Fv variants against NADH dehydrogenase [ubiquinone] 1 alpha subcomplex assembly factor 3

Target, from Betaproteobacteria: MKFHLIQSDNKNLITGYDLNWVEVNQTRHESSLIMTSDRLFPEWSVKTINDIKENSFEAIESLDIEIILLGTGNTQQHLEPRLLEYFSKKNIAIESMSNQSACRTYNILANEERKVLLALML

Starting Fv, with VH and VL each numbered sequentially: VH: QVQLVQSGAEVKKPGASVKVSCKAFGYTLFINSIHWVRQAPGQGLEWVGWINSDDGDTNYAQKFQGRVTMTRDTSISTAYMELSRLRSDDTAVYYCARREFLKYYFSIWGQGTMVTVSS VL: DIQMTQSPSSVSASVGDRVTIACRASESIYKFLNWYQQRPGKAPQLLIYAADKLHSGVPSRFSGSGSGTDFTLTINSLQPEDFATYYCQQYAGYAMTFGGGTKLEIK

Co-folded model of the target and the binder:
């Protein structure tokens, strides 16, 4: 799936996706990644929901984030209560969904200037 | 002005199927999931499952696996729940409810649809 | 699945009374618990979310407390419109299960 090209010179947006890749500003990525409007952390070590540990989000702990969209691959996978509790204590909302839903929702929230982080499992 | 409006009451015989609709007004369907909850007469609330409005992904309570199918039609902002091989103990009011995006509660409920299963 | 046990199953009270309803989870759910009110013939309505947060438009006589496995809904100065059935509901587990309900009746 490719979005119609919506480009912003000053923010990271998803410009396309498929089962095994995602495009960030027309650049293709084939490995799991984390991103915000101004940061990109490629080569994220998490490939499935069961790979998530508390240190999986270490690189973003200093960032001012209010929302995490967690793409869990082709279908939505359930968040472990421990992970939900961890972010709840930090006042960060987290929602798991399929990668396609996460990509669409990220672009909407980023264009609304929300403090959103996208984490995708590829 | 967010509202869920359900289809009317149904009377069915054992072994039949029923399909209940839930039409959404006043919001974008793709951001939220629609949950289905039933209530037998004089009984408590029982969660049936959910459908993701955006991608159509579903999750069903184990009790209903193999008998329930949830679908949606985004062009008319409508979710559906179909329950097959009906039994008398499926007699209940069936509610649809919206789970709030980023929140884990049901803030908007449909009015309920009475499904009566009798011979 | 996480089982929710409500007590009592029913309570009789008078207008102006203070009523407390308990809910216990079969395992720790932190604060991932909601309370709903259901009047006869009506759909449930959200009262409290995240164990202790009051939903918009809900009167301040309602309050929630608890964490872990034990939770409480309190209604101070009961009003005539409060005679209804109350349900807790957890969202920590895979399935979003409800308690059995507590029916609040006029004495």
């Amino acid at each position: 799936m490719k979005f119609h090209l919506i480009q912003s010179d000053n923010k990271n947006l998803i410009t396309g996706y498929d089962l095994n890749w995602v495009e960030v500003n027309q650049t293709r990525h084939e490995s799991s990644l984390i991103m915000t409007s101004d940061r990109l952390f490629p080569e994220w070590s998490v490939k499935t929901i069961n790979d998530i540990k508390e240190n999986s989000f270490e690189a973003i702990e200093s960032l001012d984030i209010e929302i995490i969209l967690l793409g869990t691959g082709n279908t939505q996978q359930h968040l472990e209560p421990r992970l939900l509790e961890y972010f709840s204590k930090k006042n960060i909302a987290i929602e798991s969904m399929s990668n396609q839903s996460a990509c669409r929702t990220y672009n909407i929230l980023a264009n609304e200037e929300r403090k959103v982080l996208l984490a995708l499992m590829l | 002005q967010v509202q869920l409006v359900q289809s009317g009451a149904e009377v069915k015989k054992p072994g039949a199927s029923v399909k209940v609709s839930c039409k959404a007004f006043g919001y974008t369907l793709f951001i939220n999931s629609i949950h289905w909850v039933r209530q037998a007469p004089g009984q408590g609330l029982e969660w049936v499952g959910w459908i993701n409005s955006d991608d159509g992904d579903t999750n069903y309570a184990q009790k209903f696996q193999g008998r329930v199918t949830m679908t949606r039609d985004t062009s008319i902002s409508t979710a559906y729940m179909e329950l097959s091989r009906l039994r008398s103990d499926d007699t209940a009011v069936y509610y649809c409810a919206r789970r709030e995006f980023l929140k884990y509660y049901f803030s908007i409920w449909g009015q309920g649809t009475m499904v009566t299963v009798s011979s | 699945d996480i089982q929710m046990t409500q007590s009592p199953s029913s309570v009789s009270a008078s207008v102006g009374d203070r009523v407390t309803i308990a809910c216990r989870a079969s395992e720790s759910i932190y604060k991932f618990l909601n309370w709903y009110q259901q009047r006869p013939g009506k759909a449930p309505q959200l009262l409290i979310y995240a164990a202790d947060k009051l939903h918009s438009g809900v009167p301040s006589r309602f309050s929630g407390s608890g964490s872990g496995t034990d939770f409480t809904l309190t209604i101070n100065s009961l009003q005539p419109e409060d005679f209804a059935t109350y349900y807790c509901q957890q969202y920590a587990g895979y399935a979003m299960t409800f308690g059995g309900g507590t029916k609040l009746e006029i004495k």

All structures and all effects of substitutions were computational predictions, not measurements.

1. VH Y104F with VL Y30S gave a much poorer predicted binder than the starting Fv, which remained the parent. In CDR-H3, VH Tyr104 had touched target Leu84 and hydrogen-bonded to the backbone of target Ile94; phenylalanine, lacking the hydroxyl, kept only the nonpolar contact. In CDR-L1, VL Tyr30 had lain against the target's helical Glu85 and Lys89, whereas serine hydrogen-bonded to Glu85 but no longer reached Lys89. Either loss could have been responsible.

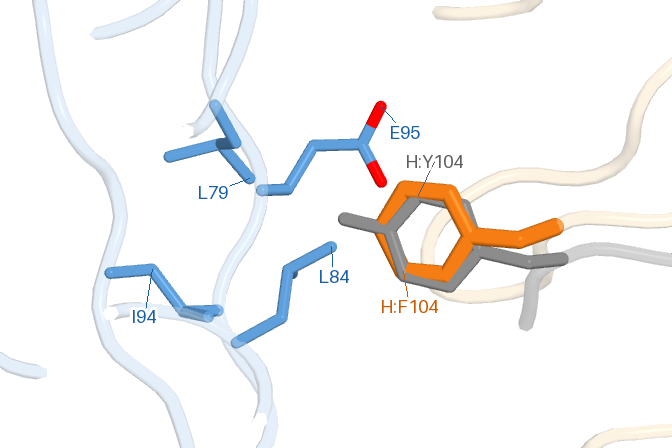
VH Y104F beside target Leu84 and Ile94, with the old side chain gray, the new one orange and target residues blue. Throughout, dashed lines are the polar contacts of just the one model drawn; some don't hold up in repeat predictions, and the text doesn't count them.

2. The pair VH D55R and VH F101Y was expected to reduce affinity sharply. In the parent, VH Asp55 of CDR-H2 hydrogen-bonded to target Ser98 and Ser101, while VH Phe101 of CDR-H3 nestled against target Leu69, Glu95, Thr105 and Leu109. The variant could not be placed reliably, so the charge reversal and the hydroxyl added to a largely nonpolar patch were only possible causes.

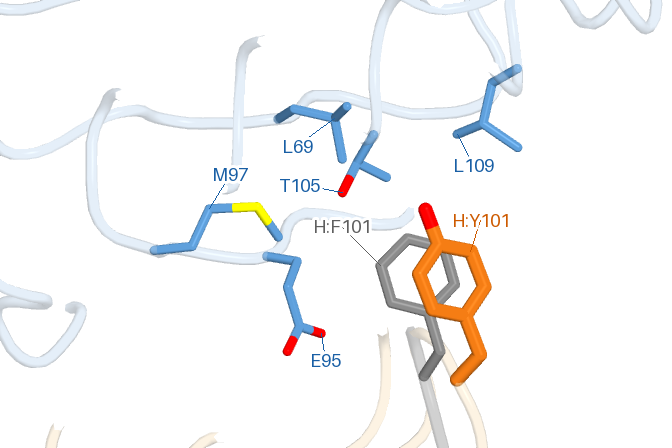
VH F101Y, overlaid on the parent's pose, near target Leu69, Glu95, Thr105 and Leu109.

3. Combining VH D55T with VH R99G also made a far poorer predicted binder. Glycine removed the CDR-H3 side chain that had formed a salt bridge with target Glu95, and threonine removed the carboxylate that had engaged target Ser98 and Ser101. No dependable binding geometry emerged, and the two effects could not be separated.

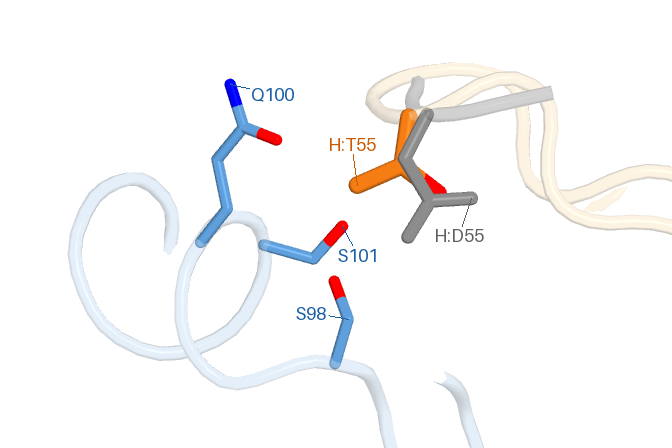
VH D55T near target Ser98, Gln100 and Ser101.

4. VH S33T, VH F106L and VL Y94S together left predicted affinity essentially unchanged. Neither VH position touched the target consistently before or after, and VL Ser94 in CDR-L3 met target His78 as the tyrosine had. New contacts elsewhere, with target Pro81, Met97 and Leu109, brought no net benefit, and the parent was retained.

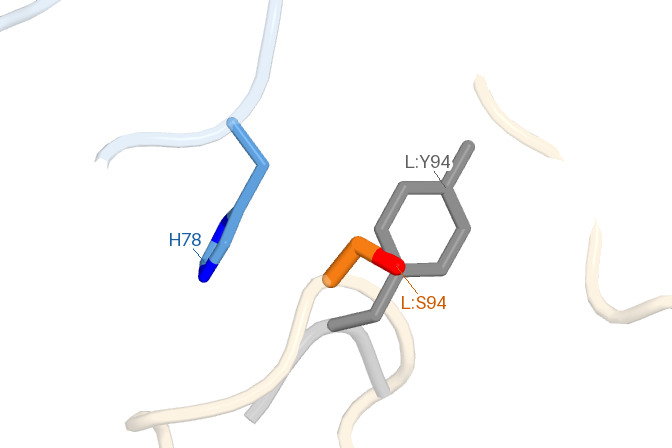
VL Y94S next to target His78.

5. With VL Y30R and VL G93S, affinity was expected to fall steeply. VL Tyr30 had spanned target Glu85 and Lys89, while VL Gly93 had only grazed target His78. Arginine might have been repelled by that lysine, or serine might have restricted CDR-L3, but the modelled complex was too uncertain to tell.

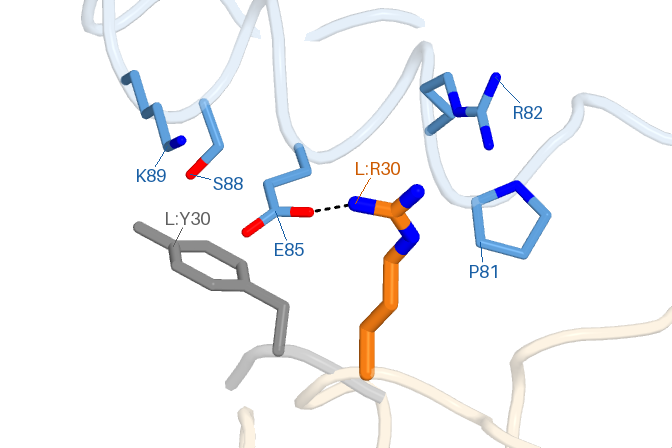
VL Y30R near target Glu85, Ser88 and Lys89.

6. The variant carrying VH D55N and VL A92T was a poorer predicted binder. The neutral VH Asn55 lost the hydrogen bonds to target Ser98 and Ser101 and merely brushed the former. VL Thr92 stayed against target Pro81 but lacked the backbone hydrogen bond that alanine had made to target His78. Both sites gave up polar interactions, so neither could be blamed alone.

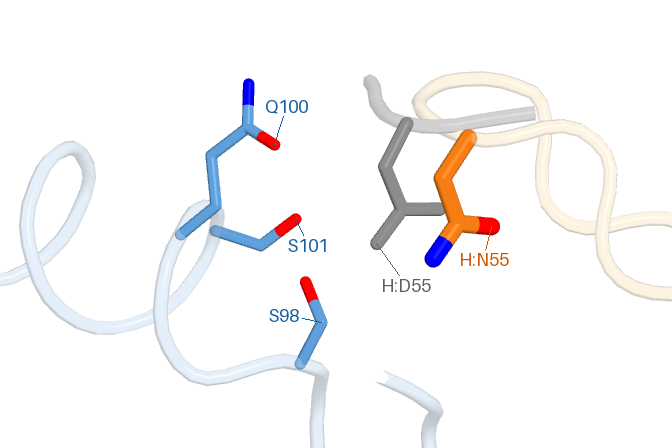
VH D55N beside target Ser98, Gln100 and Ser101.

7. On its own, VL Y30T was expected to reduce affinity greatly. Threonine still touched target Glu85 but fell short of Lys89. Nearby, VL Phe32 gained contact with target Pro81 and VL Tyr91 lost contact with target Leu84. This single substitution suggested that a short, branched side chain covered too little of the helix.

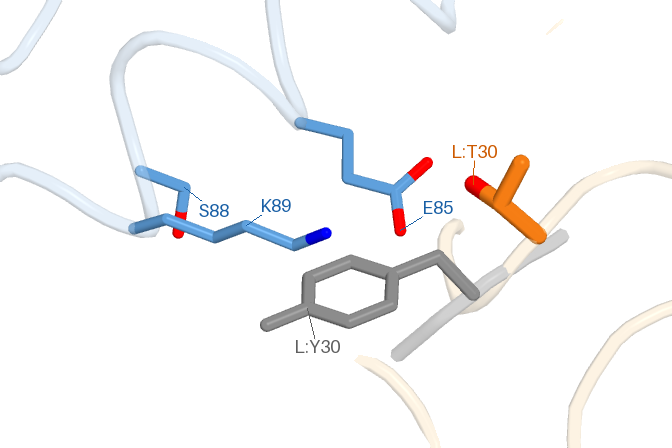
VL Y30T facing target Glu85, Ser88 and Lys89.

8. VH L29S plus VH F101L produced a better predicted binder, which became the parent. VH position 29 made no lasting target contact in either form. VH Leu101 kept target Glu95 and Thr105 but let go of Leu69 and Leu109. Elsewhere, the VL Gly93 backbone gained a hydrogen bond to target His78, while some packing against target Leu84 and Ala93 disappeared. These contacts did not readily explain the gain, which could have come from either substitution.

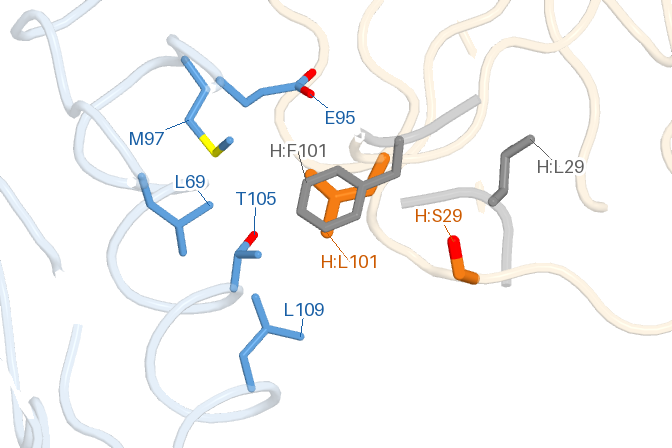
VH F101L and VH L29S, shown with target Leu69, Glu95, Thr105 and Leu109.

9. Relative to the new parent, VL Y30H was expected to reduce affinity. Histidine touched target Pro81 and hydrogen-bonded to Glu85, but did not retain the tyrosine's contact with Lys89. The bond from VL Gly93 to target His78 also vanished. As with serine and threonine at this position, the poorer outcome coincided with losing Lys89, suggesting that reach along the helix mattered more than an added hydrogen bond.

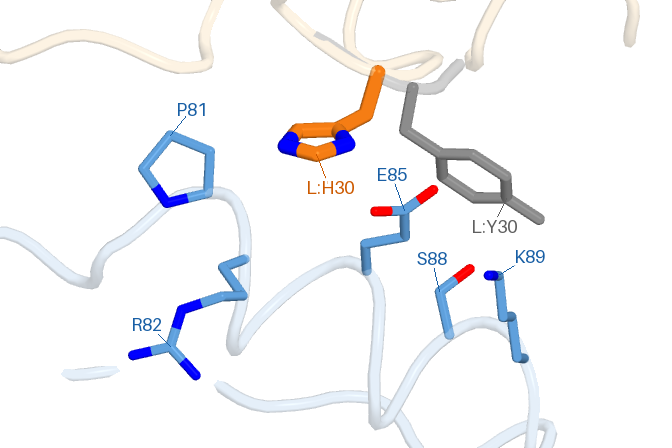
VL Y30H near target Pro81, Glu85 and Lys89.

10. Introducing VH S53L, VL K31Y and VL A95S yielded a poorer predicted binder. None of the original residues had engaged the target steadily, and of the replacements only VL Tyr31 did, at target Ser88. Meanwhile VL Phe32 lost that serine, and VL Tyr30 shifted from target Lys89 to Arg82. The new ring may have displaced its neighbours, although indirect effects of the other substitutions remained possible.

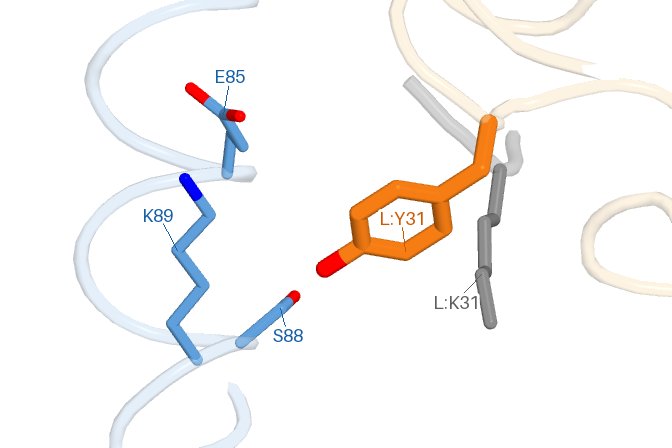
VL K31Y alongside target Glu85, Ser88 and Lys89.

11. VH D55N, this time with VL Y94L, was expected to reduce affinity severely. The parent's VH Asp55 had bonded to target Ser98 and Ser101, whereas VL Tyr94 had made only glancing contact with target His78. The variant had no trustworthy bound structure. Loss of the carboxylate was again a plausible cause, but the leucine could have contributed.

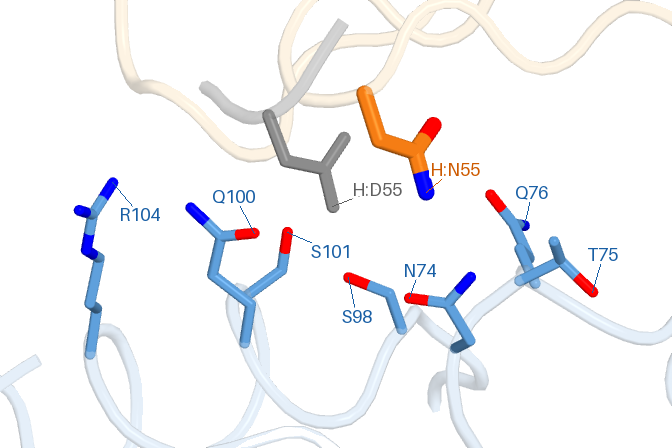
VH D55N amid target Thr75, Gln76, Ser98, Ser101 and Arg104.

12. Pairing VH Y104L with VL F32V made a much poorer predicted binder. VH Tyr104 had hydrogen-bonded to the backbone of target Ile94, and VL Phe32 had covered target Leu84, Glu85 and Ser88. Neither replacement held any persistent contact, probably because these smaller aliphatic side chains lacked the reach of the rings and, for leucine, a hydroxyl.

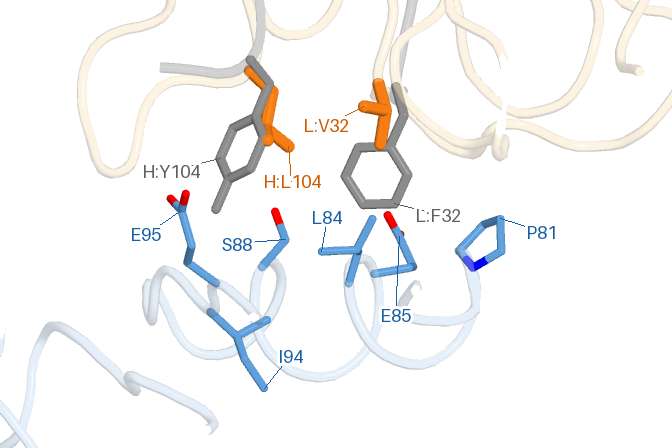
VL F32V and VH Y104L with target Leu84, Glu85, Ser88 and Ile94.

13. VH D55H alone was expected to reduce affinity substantially. Histidine rested against target Ser101 without hydrogen-bonding to it or to Ser98, and VH Asp57 lost contact with target Thr75. In line with every earlier replacement here, this implied that a compact, charged acceptor suited the serine hydroxyls best.

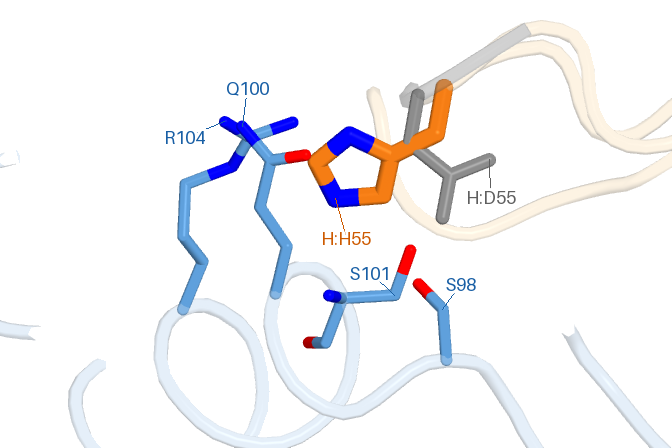
VH D55H beside target Ser98, Ser101 and Arg104.

14. Tested by itself, VL Y94S was expected to enhance affinity and was carried forward. This parent's tyrosine had only skimmed target His78, whereas serine settled against it, perhaps because a small side chain fitted more easily. The same substitution had been part of the neutral fourth variant, where the accompanying changes or the different parent may have masked a benefit.

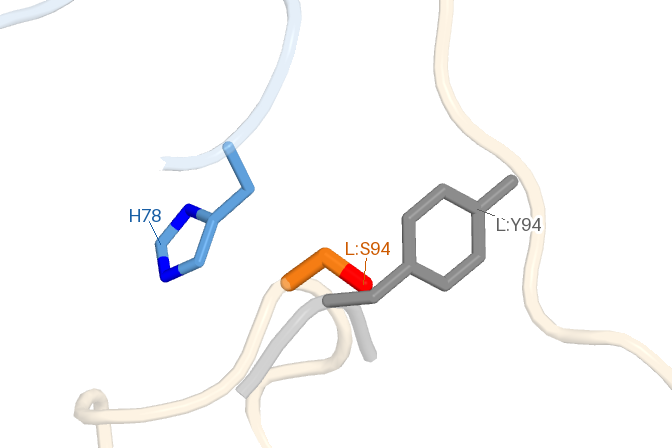
VL Y94S and target His78.

15. VH W50L, VH L102H and VL F32D together gave a far poorer predicted binder. In the parent, VH Trp50 lay against target Gln76, VH Leu102 against target Ile67 with a backbone hydrogen bond to Glu95, and VL Phe32 against target Leu84, Glu85 and Ser88. No reliable complex was obtained. Lost hydrophobic surface and an aspartate close to the acidic Glu85 were possible explanations.

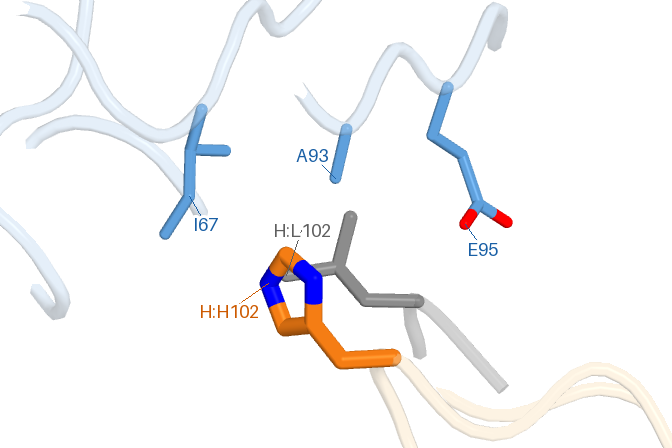
VH L102H, superimposed on the parent's pose, near target Ile67, Ala93 and Glu95.

16. The CDR-H1 substitutions VH F30T, VH I31L and VH S33T gave a better predicted binder and were kept. VH Thr30 gave up the phenylalanine's contact with target Ile108, but VH Leu31 took it over while preserving the isoleucine's contact with target Thr105. VH position 33 still had no stable contact. Leucine may have fitted this helical face better, though its contribution was not isolated.

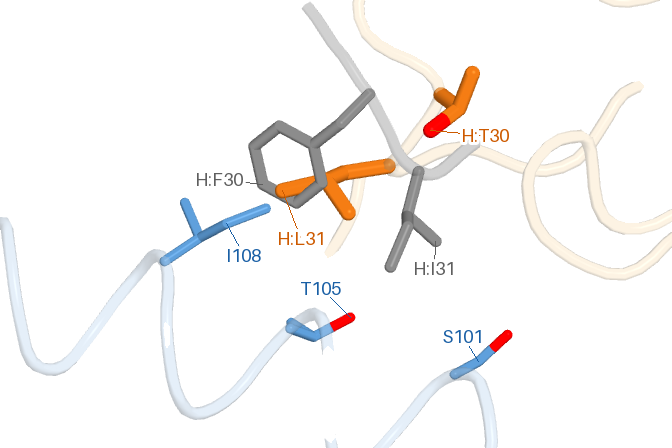
VH I31L and VH F30T near target Ser101, Thr105 and Ile108.

This last variant was the best overall and a far better predicted binder than the starting Fv. It carried VH L29S, F30T, I31L, S33T and F101L, together with VL Y94S.

Final Fv: VH: QVQLVQSGAEVKKPGASVKVSCKAFGYTSTLNTIHWVRQAPGQGLEWVGWINSDDGDTNYAQKFQGRVTMTRDTSISTAYMELSRLRSDDTAVYYCARRELLKYYFSIWGQGTMVTVSS VL: DIQMTQSPSSVSASVGDRVTIACRASESIYKFLNWYQQRPGKAPQLLIYAADKLHSGVPSRFSGSGSGTDFTLTINSLQPEDFATYYCQQYAGSAMTFGGGTKLEIK

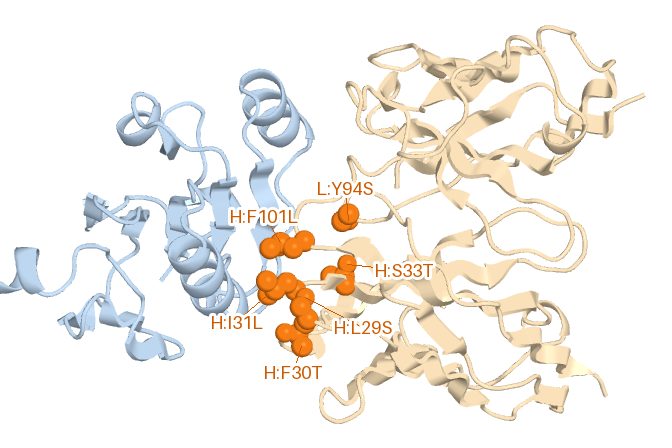
The final complex, with the target pale blue, the binder pale orange and side chains that differ from the start as orange spheres.

For this target, the predictions favored preserving the polar anchors in VH. The clearest case was Asp55, facing target Ser98 and Ser101. The confidently modelled final interface also retained salt bridges from VH Asp54 to target Arg104 and from VH Arg99 to target Glu95, plus the hydrogen bond from VH Tyr104 to the target Ile94 backbone, although none of these was tested alone.

The predictions also favored aromatic rings at VL positions 30 and 32 along the target helix from Leu84 to Lys89, and a small serine at VL position 94 beside target His78. In the best design, leucines at VH positions 31, 101 and 102 covered target Ile108, Thr105 and Ile67. The changes to avoid were replacing VH Asp55 or VL Tyr30 and, on evidence from combined substitutions only, removing the other interface rings at VH 50, VH 104 and VL 32 or crowding CDR-L1 with another. Extra contacts alone did not ensure higher predicted affinity.